Mutations in a minibinder designed against a Eubacteriales antibiotic biosynthesis monooxygenase

The starting design was a 74-residue helical minibinder that lay with its third and fourth helices against an antibiotic biosynthesis monooxygenase from Eubacteriales. All structures and binding effects described here were computed, and none were measured.

Target sequence: MKAITFGILESKDGSEEALIKLIHEHMDAVKQQPGLKEGYVARAKGSPNKFLVASVWENEEAQQAAMVKLSGEPGAARNFLEMMQVLKGQPDFGNYLVESISKTPSE

Starting binder sequence: MKEEKVIEMFEEAVKDLEEGEREKALRELKREIKKAIEENGKLTKVQAVQIAIKILMANHPKAFFEFLMKLAKQ

Predicted complex (target, then binder):
Amino acid sequence: MKAITFGILESKDGSEEALIKLIHEHMDAVKQQPGLKEGYVARAKGSPNKFLVASVWENEEAQQAAMVKLSGEPGAARNFLEMMQVLKGQPDFGNYLVESISKTPSE
Amino acid sequence: MKEEKVIEMFEEAVKDLEEGEREKALRELKREIKKAIEENGKLTKVQAVQIAIKILMANHPKAFFEFLMKLAKQ
Repeated sequence: MKAITFGILESKDGSEEALIKLIHEHMDAVKQQPGLKEGYVARAKGSPNKFLVASVWENEEAQQAAMVKLSGEPGAARNFLEMMQVLKGQPDFGNYLVESISKTPSE
Repeated sequence: MKEEKVIEMFEEAVKDLEEGEREKALRELKREIKKAIEENGKLTKVQAVQIAIKILMANHPKAFFEFLMKLAKQ
């Protein structure tokens, strides 16, 4: 069963580019992890300092293994602390188990 | 900042977890701290932060960001 890590992150005014740079640095590490199916970084329409970040994992075990490995990487604490300096507040962040998938029936 | 302060911020960050999950997180913290001291003779601030992130990021994302926000205010 696939798993999703999902977050909404909002930067302080004027820190939008600093935040998205830190998000991309994090996602560069995430995309190297076994079992990642795809990742998304999106900017909210009409809110230049608000971002959606999502990663889709082949299963919960891959998601958990990736989080454990990423937490142990050199500089991980520094990257998260830098991110906290530019965030407006606590992100809305969570891990989800996929209940269903809806796809175009083009098969 | 002292490593004891990091432990206090961890305890505050996990205070709103369900009681069983909070107790488990605190046991894991104690276990990892003891292991670090056995391996290195002491616990550094950097090690304490790394341990906290390891415990919180995968399983307690809300507490994880609460911990980071407290840490950033130091």

On binder helix 3, Ile53 touched target Ser71 and Ala77, and Met57 lay against target Met67, Leu70, Ser71 and Phe80. In the following loop, binder Ala58 met target Met67, and binder Asn59 hydrogen-bonded to target Gln64. Helix 4 set Phe64, Phe65, Leu68 and Met69 against a largely nonpolar surface that included target Phe80, Met84, Pro91 and Phe93. Each round mutated the running best, initially this design, and mutations were carried forward only where stated.

Round 1. For Met69Phe, predicted binding to the target was steady. The methionine on helix 4 had touched target Gly89 and Gln90, and the ring kept both while reaching Met84, Leu87 and Pro91. An aromatic group suited these mostly nonpolar neighbors, but the wider contact brought no evident benefit.

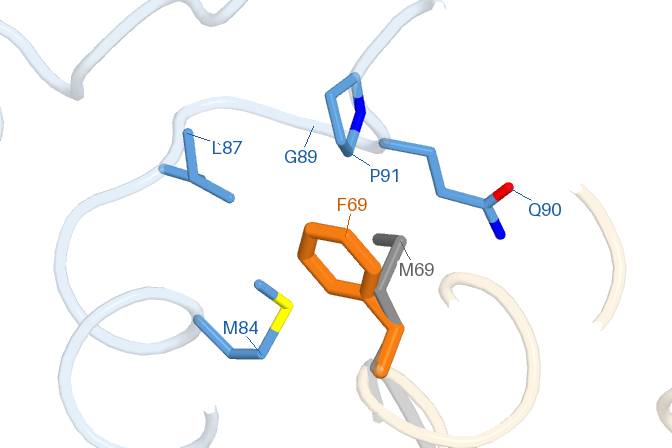
Met69Phe near target Met84, Leu87, Gly89, Gln90 and Pro91, with the old side chain in gray, the new one in orange and target residues in blue. Dashes in these pictures mark polar contacts in a single prediction; the text goes by what most predictions agree on, which may be fewer bonds.

Round 2. Introducing Phe64Tyr/Met69Gln into the binder decreased its predicted affinity. Binder Phe64 had rested on target Phe80, and binder Met69 on target Gly89 and Gln90. The mutant could not be placed reliably, so its contacts were unknown. Both mutations added polarity to the nonpolar face of helix 4, a plausible cost that could not be assigned to either alone.

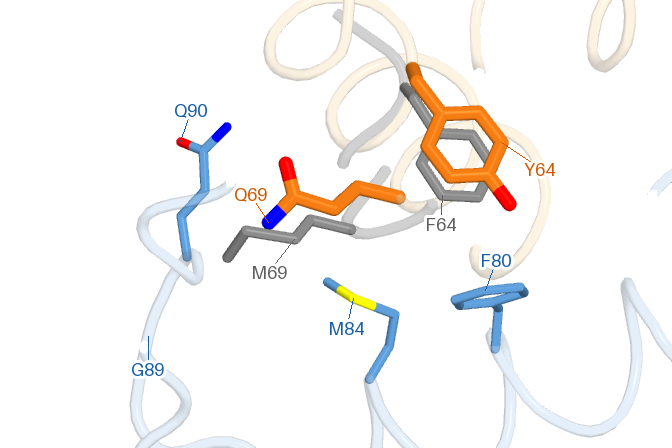
Phe64Tyr/Met69Gln with target Phe80, Met84, Gly89 and Gln90.

Round 3. Relative to the running best, Gln50Met was predicted to bind about the same. The glutamine on helix 3 had no consistent partner, whereas methionine touched target Gly72 and Pro74. Such contact at the rim of the site probably buried too little surface to matter.

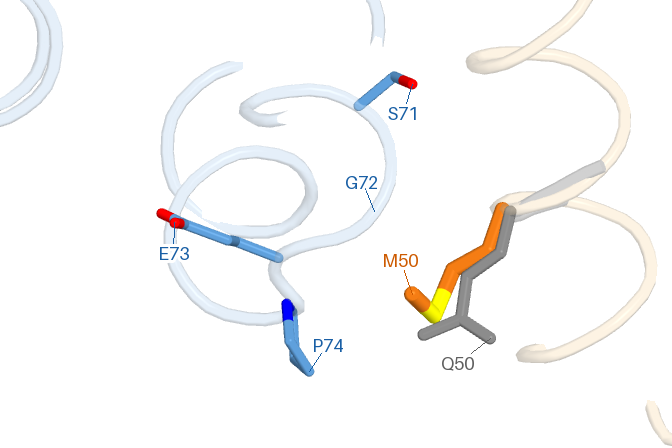
Gln50Met beside target Ser71, Gly72, Glu73 and Pro74.

Round 4. In the Glu66Gly variant, the binder's modeled hold on the target was essentially unchanged. This helix 4 position only grazed target Gln90 before and after, suggesting that the glutamate contributed little. Elsewhere, binder Met57 lost contact with target Leu70.

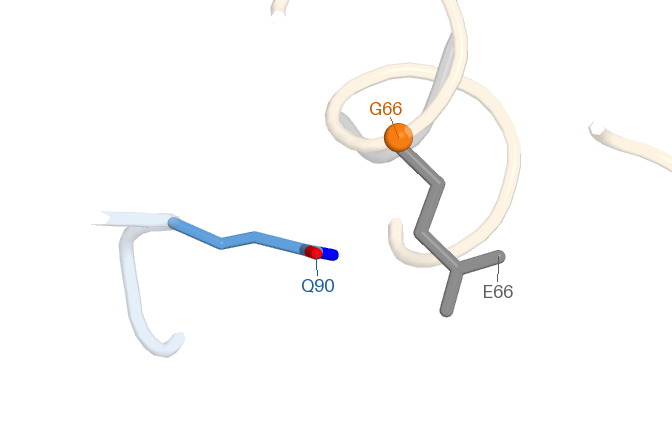
Glu66Gly near target Gln90.

Round 5. Modeling suggested that, upon Asn59Ser/Glu66Lys, the binder retained its affinity. The shorter serine in the loop gave up the hydrogen bond to target Gln64, while the lysine, like the glutamate, merely brushed target Gln90. Neither that bond nor the charge at binder position 66 appeared important.

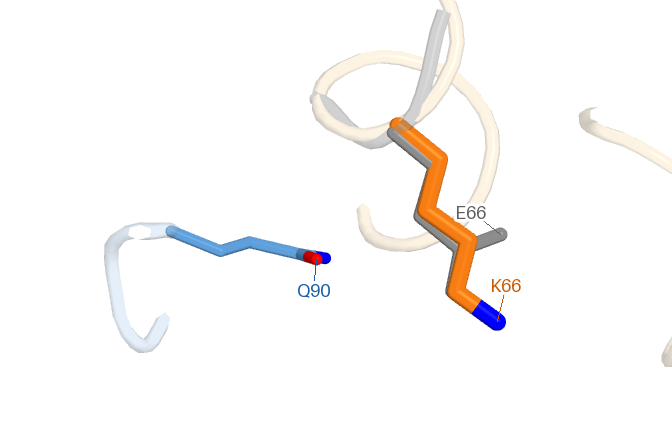
Glu66Lys near target Gln90.

Round 6. The Ile53Tyr mutant was expected to bind far more avidly than the running best, and it was carried forward. Isoleucine had touched target Ser71 and Ala77; tyrosine kept Ser71 and exchanged Ala77 for Met67 and Phe80. Further along helix 3, binder Lys45, Val46 and Val49 gained contacts with target Leu81, Pro74 and Ala77, respectively, while binder Met57 lost target Met67, Leu70 and Ser71. Aromatic rings pack well against methionine and phenylalanine, and this one may have reseated the helix so that more of its length engaged.

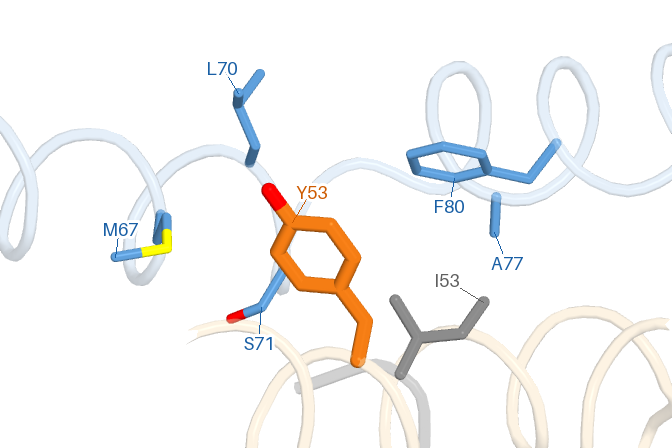
Ile53Tyr among target Met67, Leu70, Ser71, Ala77 and Phe80.

Round 7. For Glu66Arg, computed binding stayed level. Arginine made only the same marginal contact with target Gln90 as glutamate had. Together with the glycine and lysine variants, this suggested that binder position 66 was indifferent to size and charge.

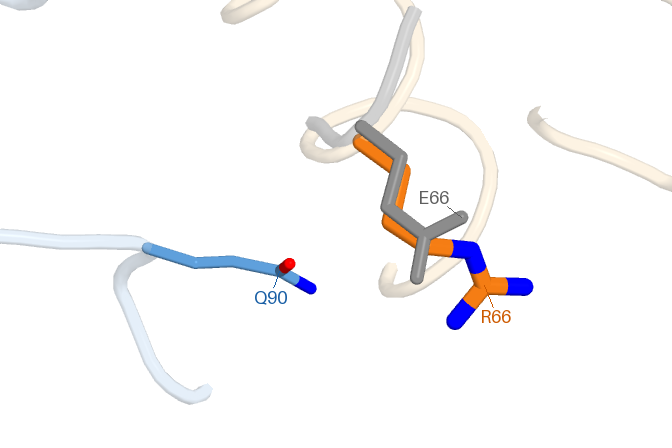
Glu66Arg near target Gln90.

Round 8. Introducing Leu68Trp/Met69Thr greatly decreased the predicted affinity. Binder Leu68 had sat against target Phe80, Leu81 and Met84. Tryptophan left Leu81, added target Met83, Leu87 and Pro91, and hydrogen-bonded to the Phe80 backbone. The threonine traded target Gly89 and Gln90 for Met84. Binder Phe64 and Phe65 both lost target Phe80, and binder Ala58 lost target Met67. The bulky indole may have displaced its neighbors, though the smaller threonine could also have been responsible.

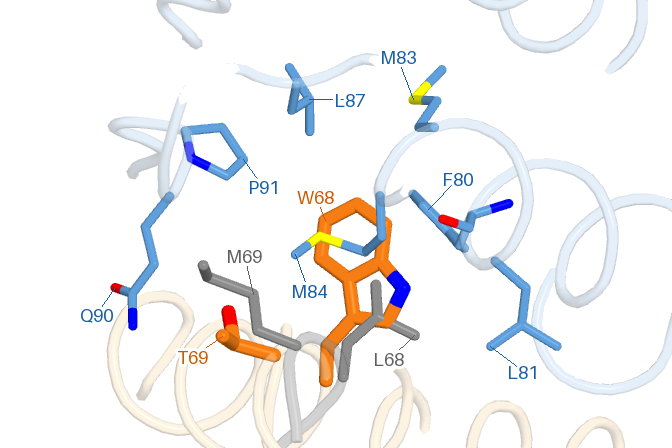
Leu68Trp/Met69Thr with target Phe80, Met83, Met84, Leu87, Gln90 and Pro91.

Round 9. Compared with the running best, Lys62Gln probably bound about equally well. Near the start of helix 4, the glutamine preserved a backbone hydrogen bond to target Gln90, added bonds to the backbone of target Pro91 and Phe93, and touched Asp92. Binder Met57 also regained target Met67. The new bonds may only have replaced those these polar groups would otherwise make with water.

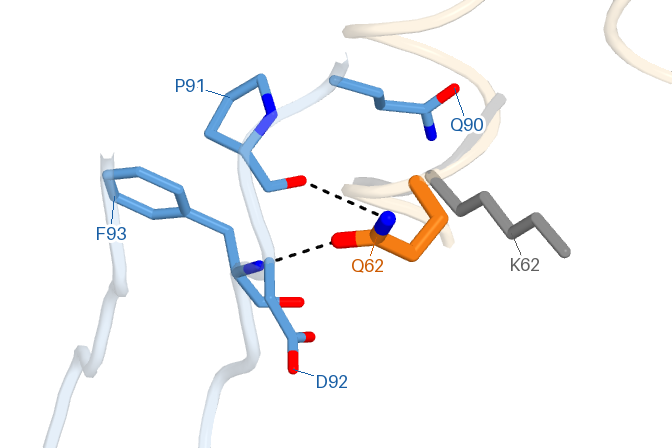
Lys62Gln along target Gln90, Pro91, Asp92 and Phe93.

Round 10. In the Gln50Met variant, now made alongside binder Tyr53, the modeled hold on the target was unchanged. Here the glutamine had hydrogen-bonded to the backbone of target Ser71. Methionine replaced that bond with packing against target Gly72, Glu73 and Pro74, apparently an even exchange.

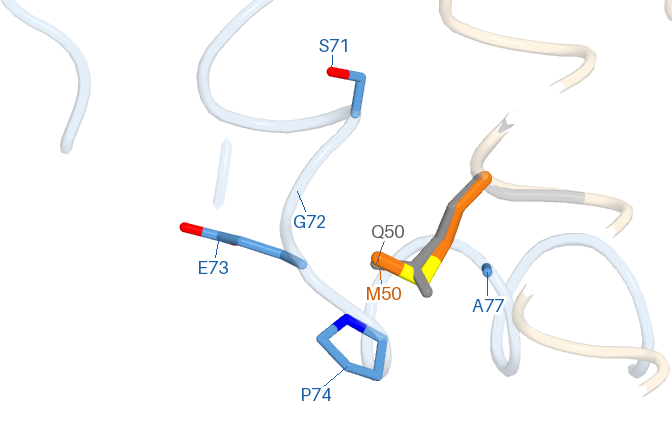
Gln50Met beside target Ser71, Gly72, Glu73, Pro74 and Ala77.

Round 11. Modeling suggested that, upon Phe65Ala/Met69Phe, the binder gained affinity, and this pair was carried forward. Binder Phe65 had spanned target Phe80, Met84, Gln90, Pro91 and Phe93, of which alanine kept only the last two. One helical turn away, the new Phe69 added target Met84 and Pro91 to the methionine's contacts with Gly89 and Gln90. Binder Gln50, Met57 and Pro61 picked up target Pro74, Met67 and Gly94, respectively, while some contacts lapsed, including the backbone bond from binder Lys62 to target Gln90. Met69Phe alone had been neutral in the starting design, so the smaller residue at 65 may have made room for the ring or let helix 4 settle closer. Phe65Ala was not tested alone.

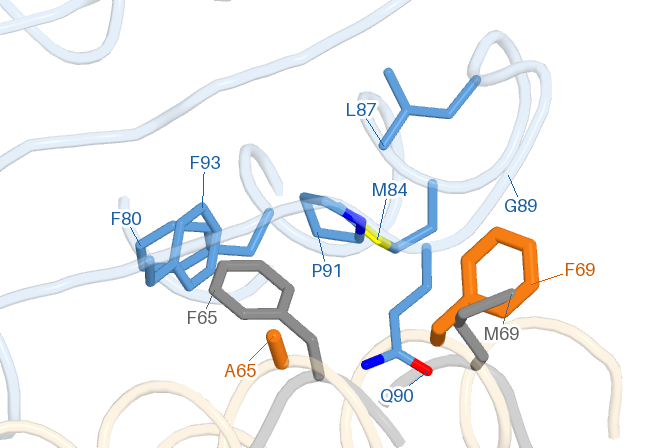
Phe65Ala/Met69Phe with target Phe80, Met84, Gly89, Gln90, Pro91 and Phe93.

Round 12. The Val49Phe mutant was expected to bind less avidly than the running best. Valine on helix 3 had fitted against target Ala77 and Leu81, whereas phenylalanine touched Ala77 and Phe80. Binder Tyr53 lost target Phe80, and binder Gln50 and Met57 lost target Pro74 and Met67. The new ring seemed to compete with the tyrosine, a cost that added contacts from binder Leu68 and Leu71 did not offset.

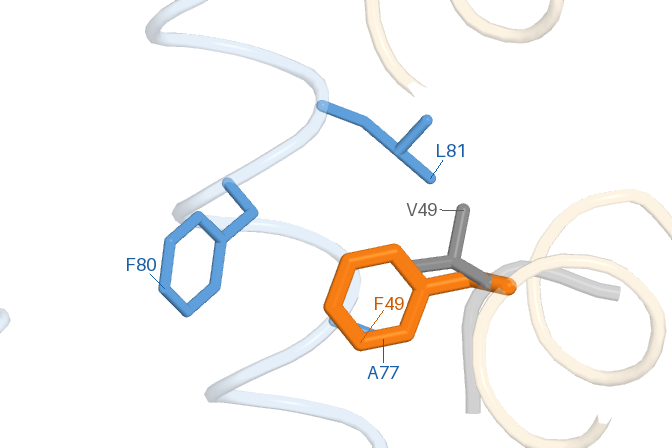
Val49Phe near target Ala77, Phe80 and Leu81.

Round 13. For Val46His/Ala58Arg, predicted binding was lower. On helix 3, histidine kept the valine's contact with target Arg78 but left Pro74 for Ala77 and Leu81. In the loop, arginine retained the alanine's backbone bond to target Asn95 and added a hydrogen bond to Gln64. Binder Gln50 lost its hold on target Ser71 and Pro74, so a disturbance of helix 3 was one possible cause, although the mutations were not separated.

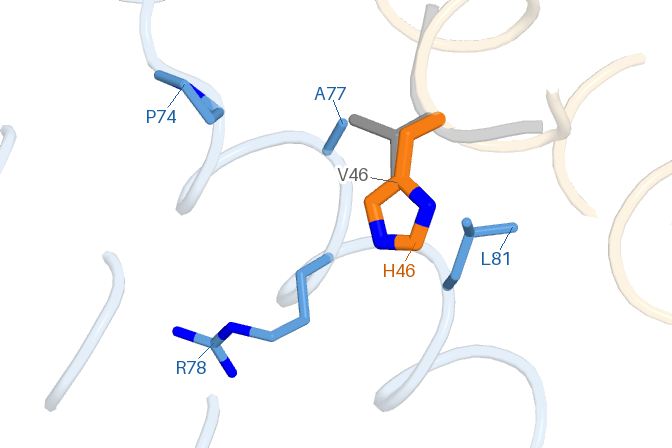
Val46His near target Pro74, Ala77, Arg78 and Leu81.

Round 14. Introducing Ala58His/Pro61Asp decreased the computed affinity. Histidine touched target Glu60, Gln64 and Met67 but lacked the alanine's backbone bond to Asn95. Aspartate kept the proline's contacts with target Phe93 and Gly94 and bonded to the Asn95 backbone. Binder Lys62 lost a salt bridge to target Asp92. Placing a charge against target Phe93, or removing a rigid proline from the start of helix 4, may have contributed.

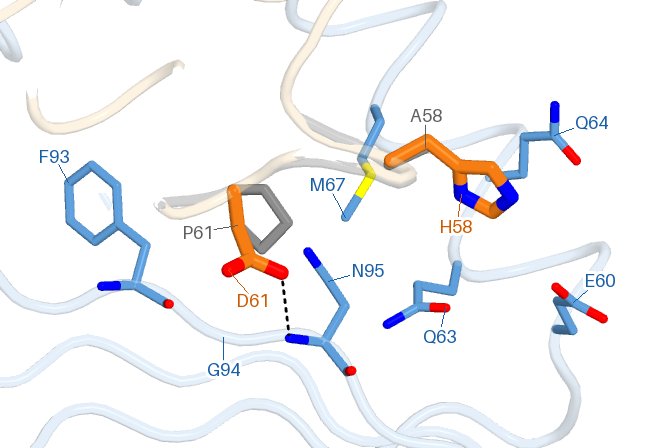
Ala58His/Pro61Asp with target Glu60, Gln64, Met67, Phe93, Gly94 and Asn95.

Round 15. Relative to the running best, Ala65Met/Lys73Glu was predicted to bind much worse. Methionine touched the same target Pro91 and Phe93 as alanine had. The glutamate removed a like-charge approach to target Lys12 but found no stable partner. Binder Lys62 lost its salt bridge to target Asp92, binder Phe64 lost target Phe93, and binder Ala72 lost its backbone bond to target Gln85. Losses along the length of helix 4 suggested that the methionine propped it away, though a role for the glutamate was not excluded.

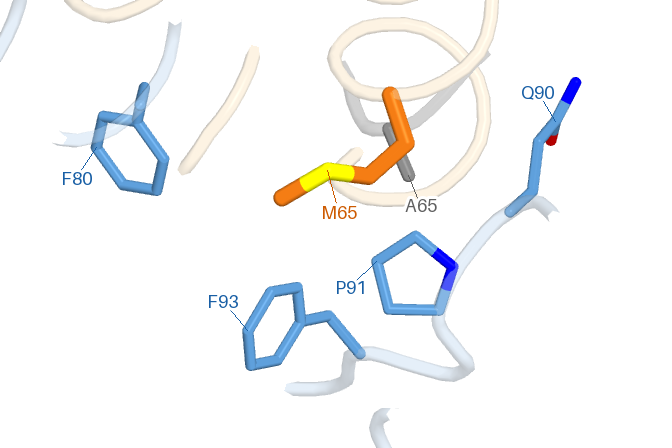
Ala65Met near target Phe80, Gln90, Pro91 and Phe93.

Round 16. In the Ala36Thr/Tyr53Ile variant, the modeled hold on the target was much weaker. Position 36, on binder helix 2, made no lasting target contact with either side chain. Isoleucine at 53 gave up target Met67 and Phe80 and returned to Ser71 and Ala77. Binder Met57 and Ala58 recovered earlier contacts, but Lys45, Val46 and Val49 lost those gained in round 6. This near mirror image of that round pointed to removal of the tyrosine as the likely cause.

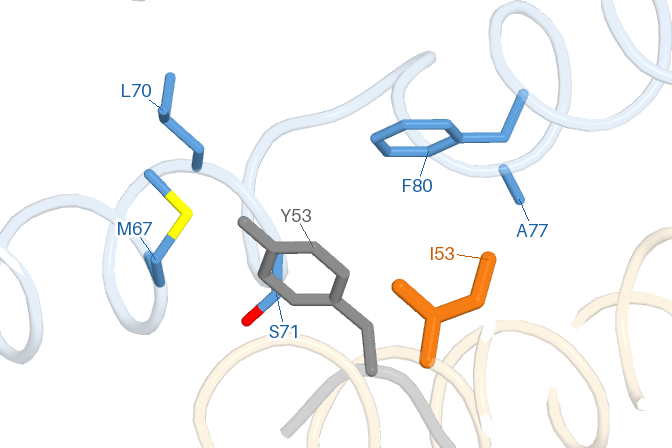
Tyr53Ile among target Met67, Leu70, Ser71, Ala77 and Phe80.

Round 17. Modeling suggested that, upon Ala65Glu/Leu68Tyr, the binder lost much of its affinity. Binder Ala65 had faced target Pro91 and Phe93, and binder Leu68 had faced target Phe80 and Met84. No dependable arrangement emerged for the mutant complex. Burying a carboxylate or crowding in a larger ring could each have been costly, but no contacts were available to distinguish them.

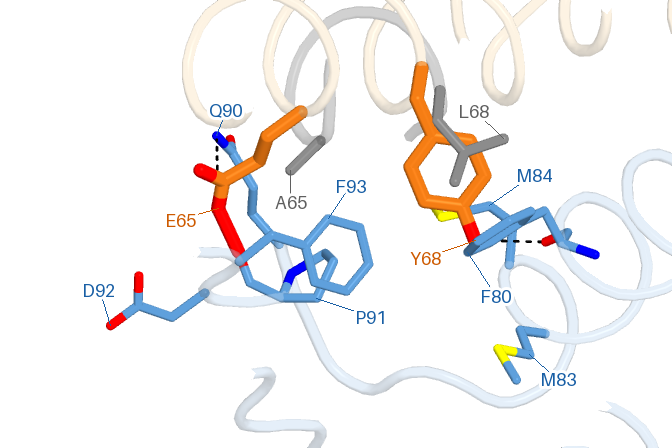
Ala65Glu/Leu68Tyr with target Phe80, Met84, Pro91 and Phe93.

Round 18. The Ala58Trp/Leu68Tyr mutant was expected to bind far less avidly than the running best. Tryptophan kept the loop's backbone bond to target Asn95 and spread over Glu60, Gln63, Gln64 and Met67. Tyrosine added target Pro91, Phe93 and a bond to the Phe80 backbone to the leucine's contacts. However, binder Gln50, Phe64 and Phe69 lost interactions with target Ser71, Phe80 and Pro91, respectively. As in round 8, a ring at 68 appeared to crowd its neighbors, although its effect was again not isolated.

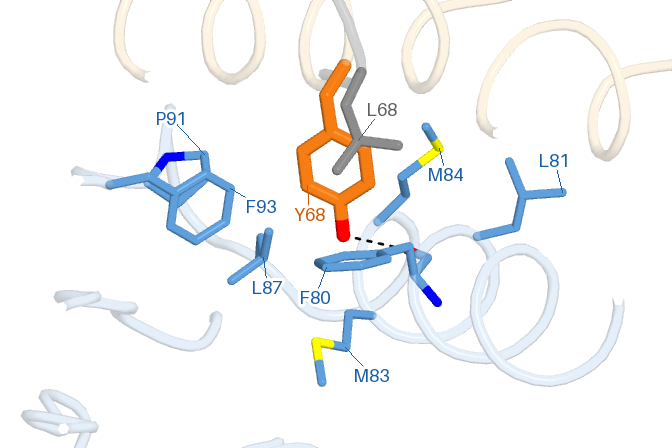
Leu68Tyr among target Phe80, Met83, Met84, Pro91 and Phe93.

Round 19. For Ala58Glu, predicted binding was about the same. Glutamate preserved the backbone bond to target Asn95, hydrogen-bonded to Gln64 and touched Met67, but it also approached the like-charged target Glu60. These effects may have canceled. The loop position could evidently hold something larger than alanine, so size there did not by itself explain the earlier double mutants.

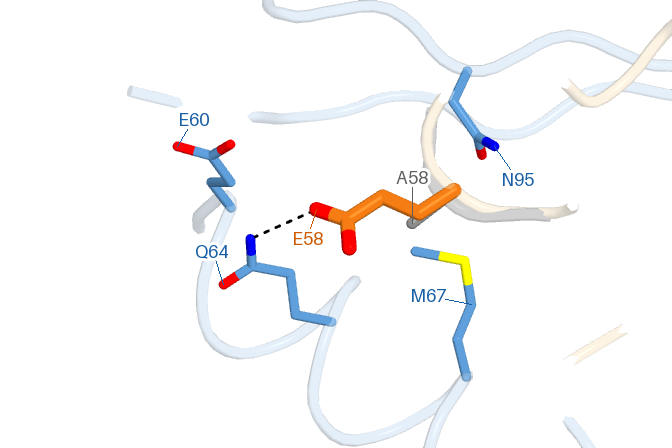
Ala58Glu near target Glu60, Gln64, Met67 and Asn95.

The best design overall was Ile53Tyr/Phe65Ala/Met69Phe. It was predicted to bind far better than the starting design, with a confidently modeled interface.

Final binder sequence: MKEEKVIEMFEEAVKDLEEGEREKALRELKREIKKAIEENGKLTKVQAVQIAYKILMANHPKAFAEFLFKLAKQ

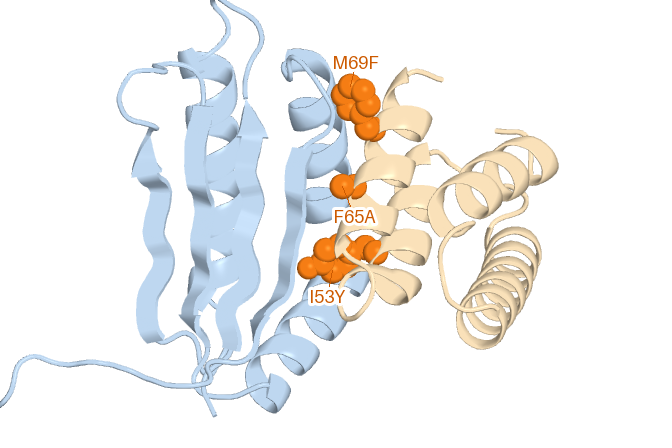
The final complex, with the target in pale blue, the binder in pale orange and the side chains that differ from the start as orange spheres.

The predictions favored a binder that covered the target's nonpolar surface with two closely fitted helices. On helix 3, the clearest preference was for tyrosine at 53 against target Met67, Ser71 and Phe80. It was supported by compact valines at 46 and 49 along target Pro74, Ala77, Arg78 and Leu81. On helix 4, the favored arrangement paired a small residue at 65, over target Pro91 and Phe93, with phenylalanine at 69, against target Met84 and the Gly89 to Pro91 stretch. Binder Pro61, Phe64 and Leu68 completed the packing on target Phe80, Met84 and Phe93. Backbone hydrogen bonds from binder Met57 and Ala58 to target Asn95, and from binder Ala72 to target Gln85, flanked this core.

The predictions disfavored a ring at 49 and a return to isoleucine at 53. On the evidence of double mutants only, they also argued against aromatic residues at 68, long or charged residues at 65, and added polarity at 61, 64 or 69. Binder positions 50, 58, 59, 62 and 66 each tolerated substitution without benefit. Extra contacts or hydrogen bonds did not in themselves improve predicted binding, and larger side chains tended to fare poorly when their neighbors lost contact with target Phe80.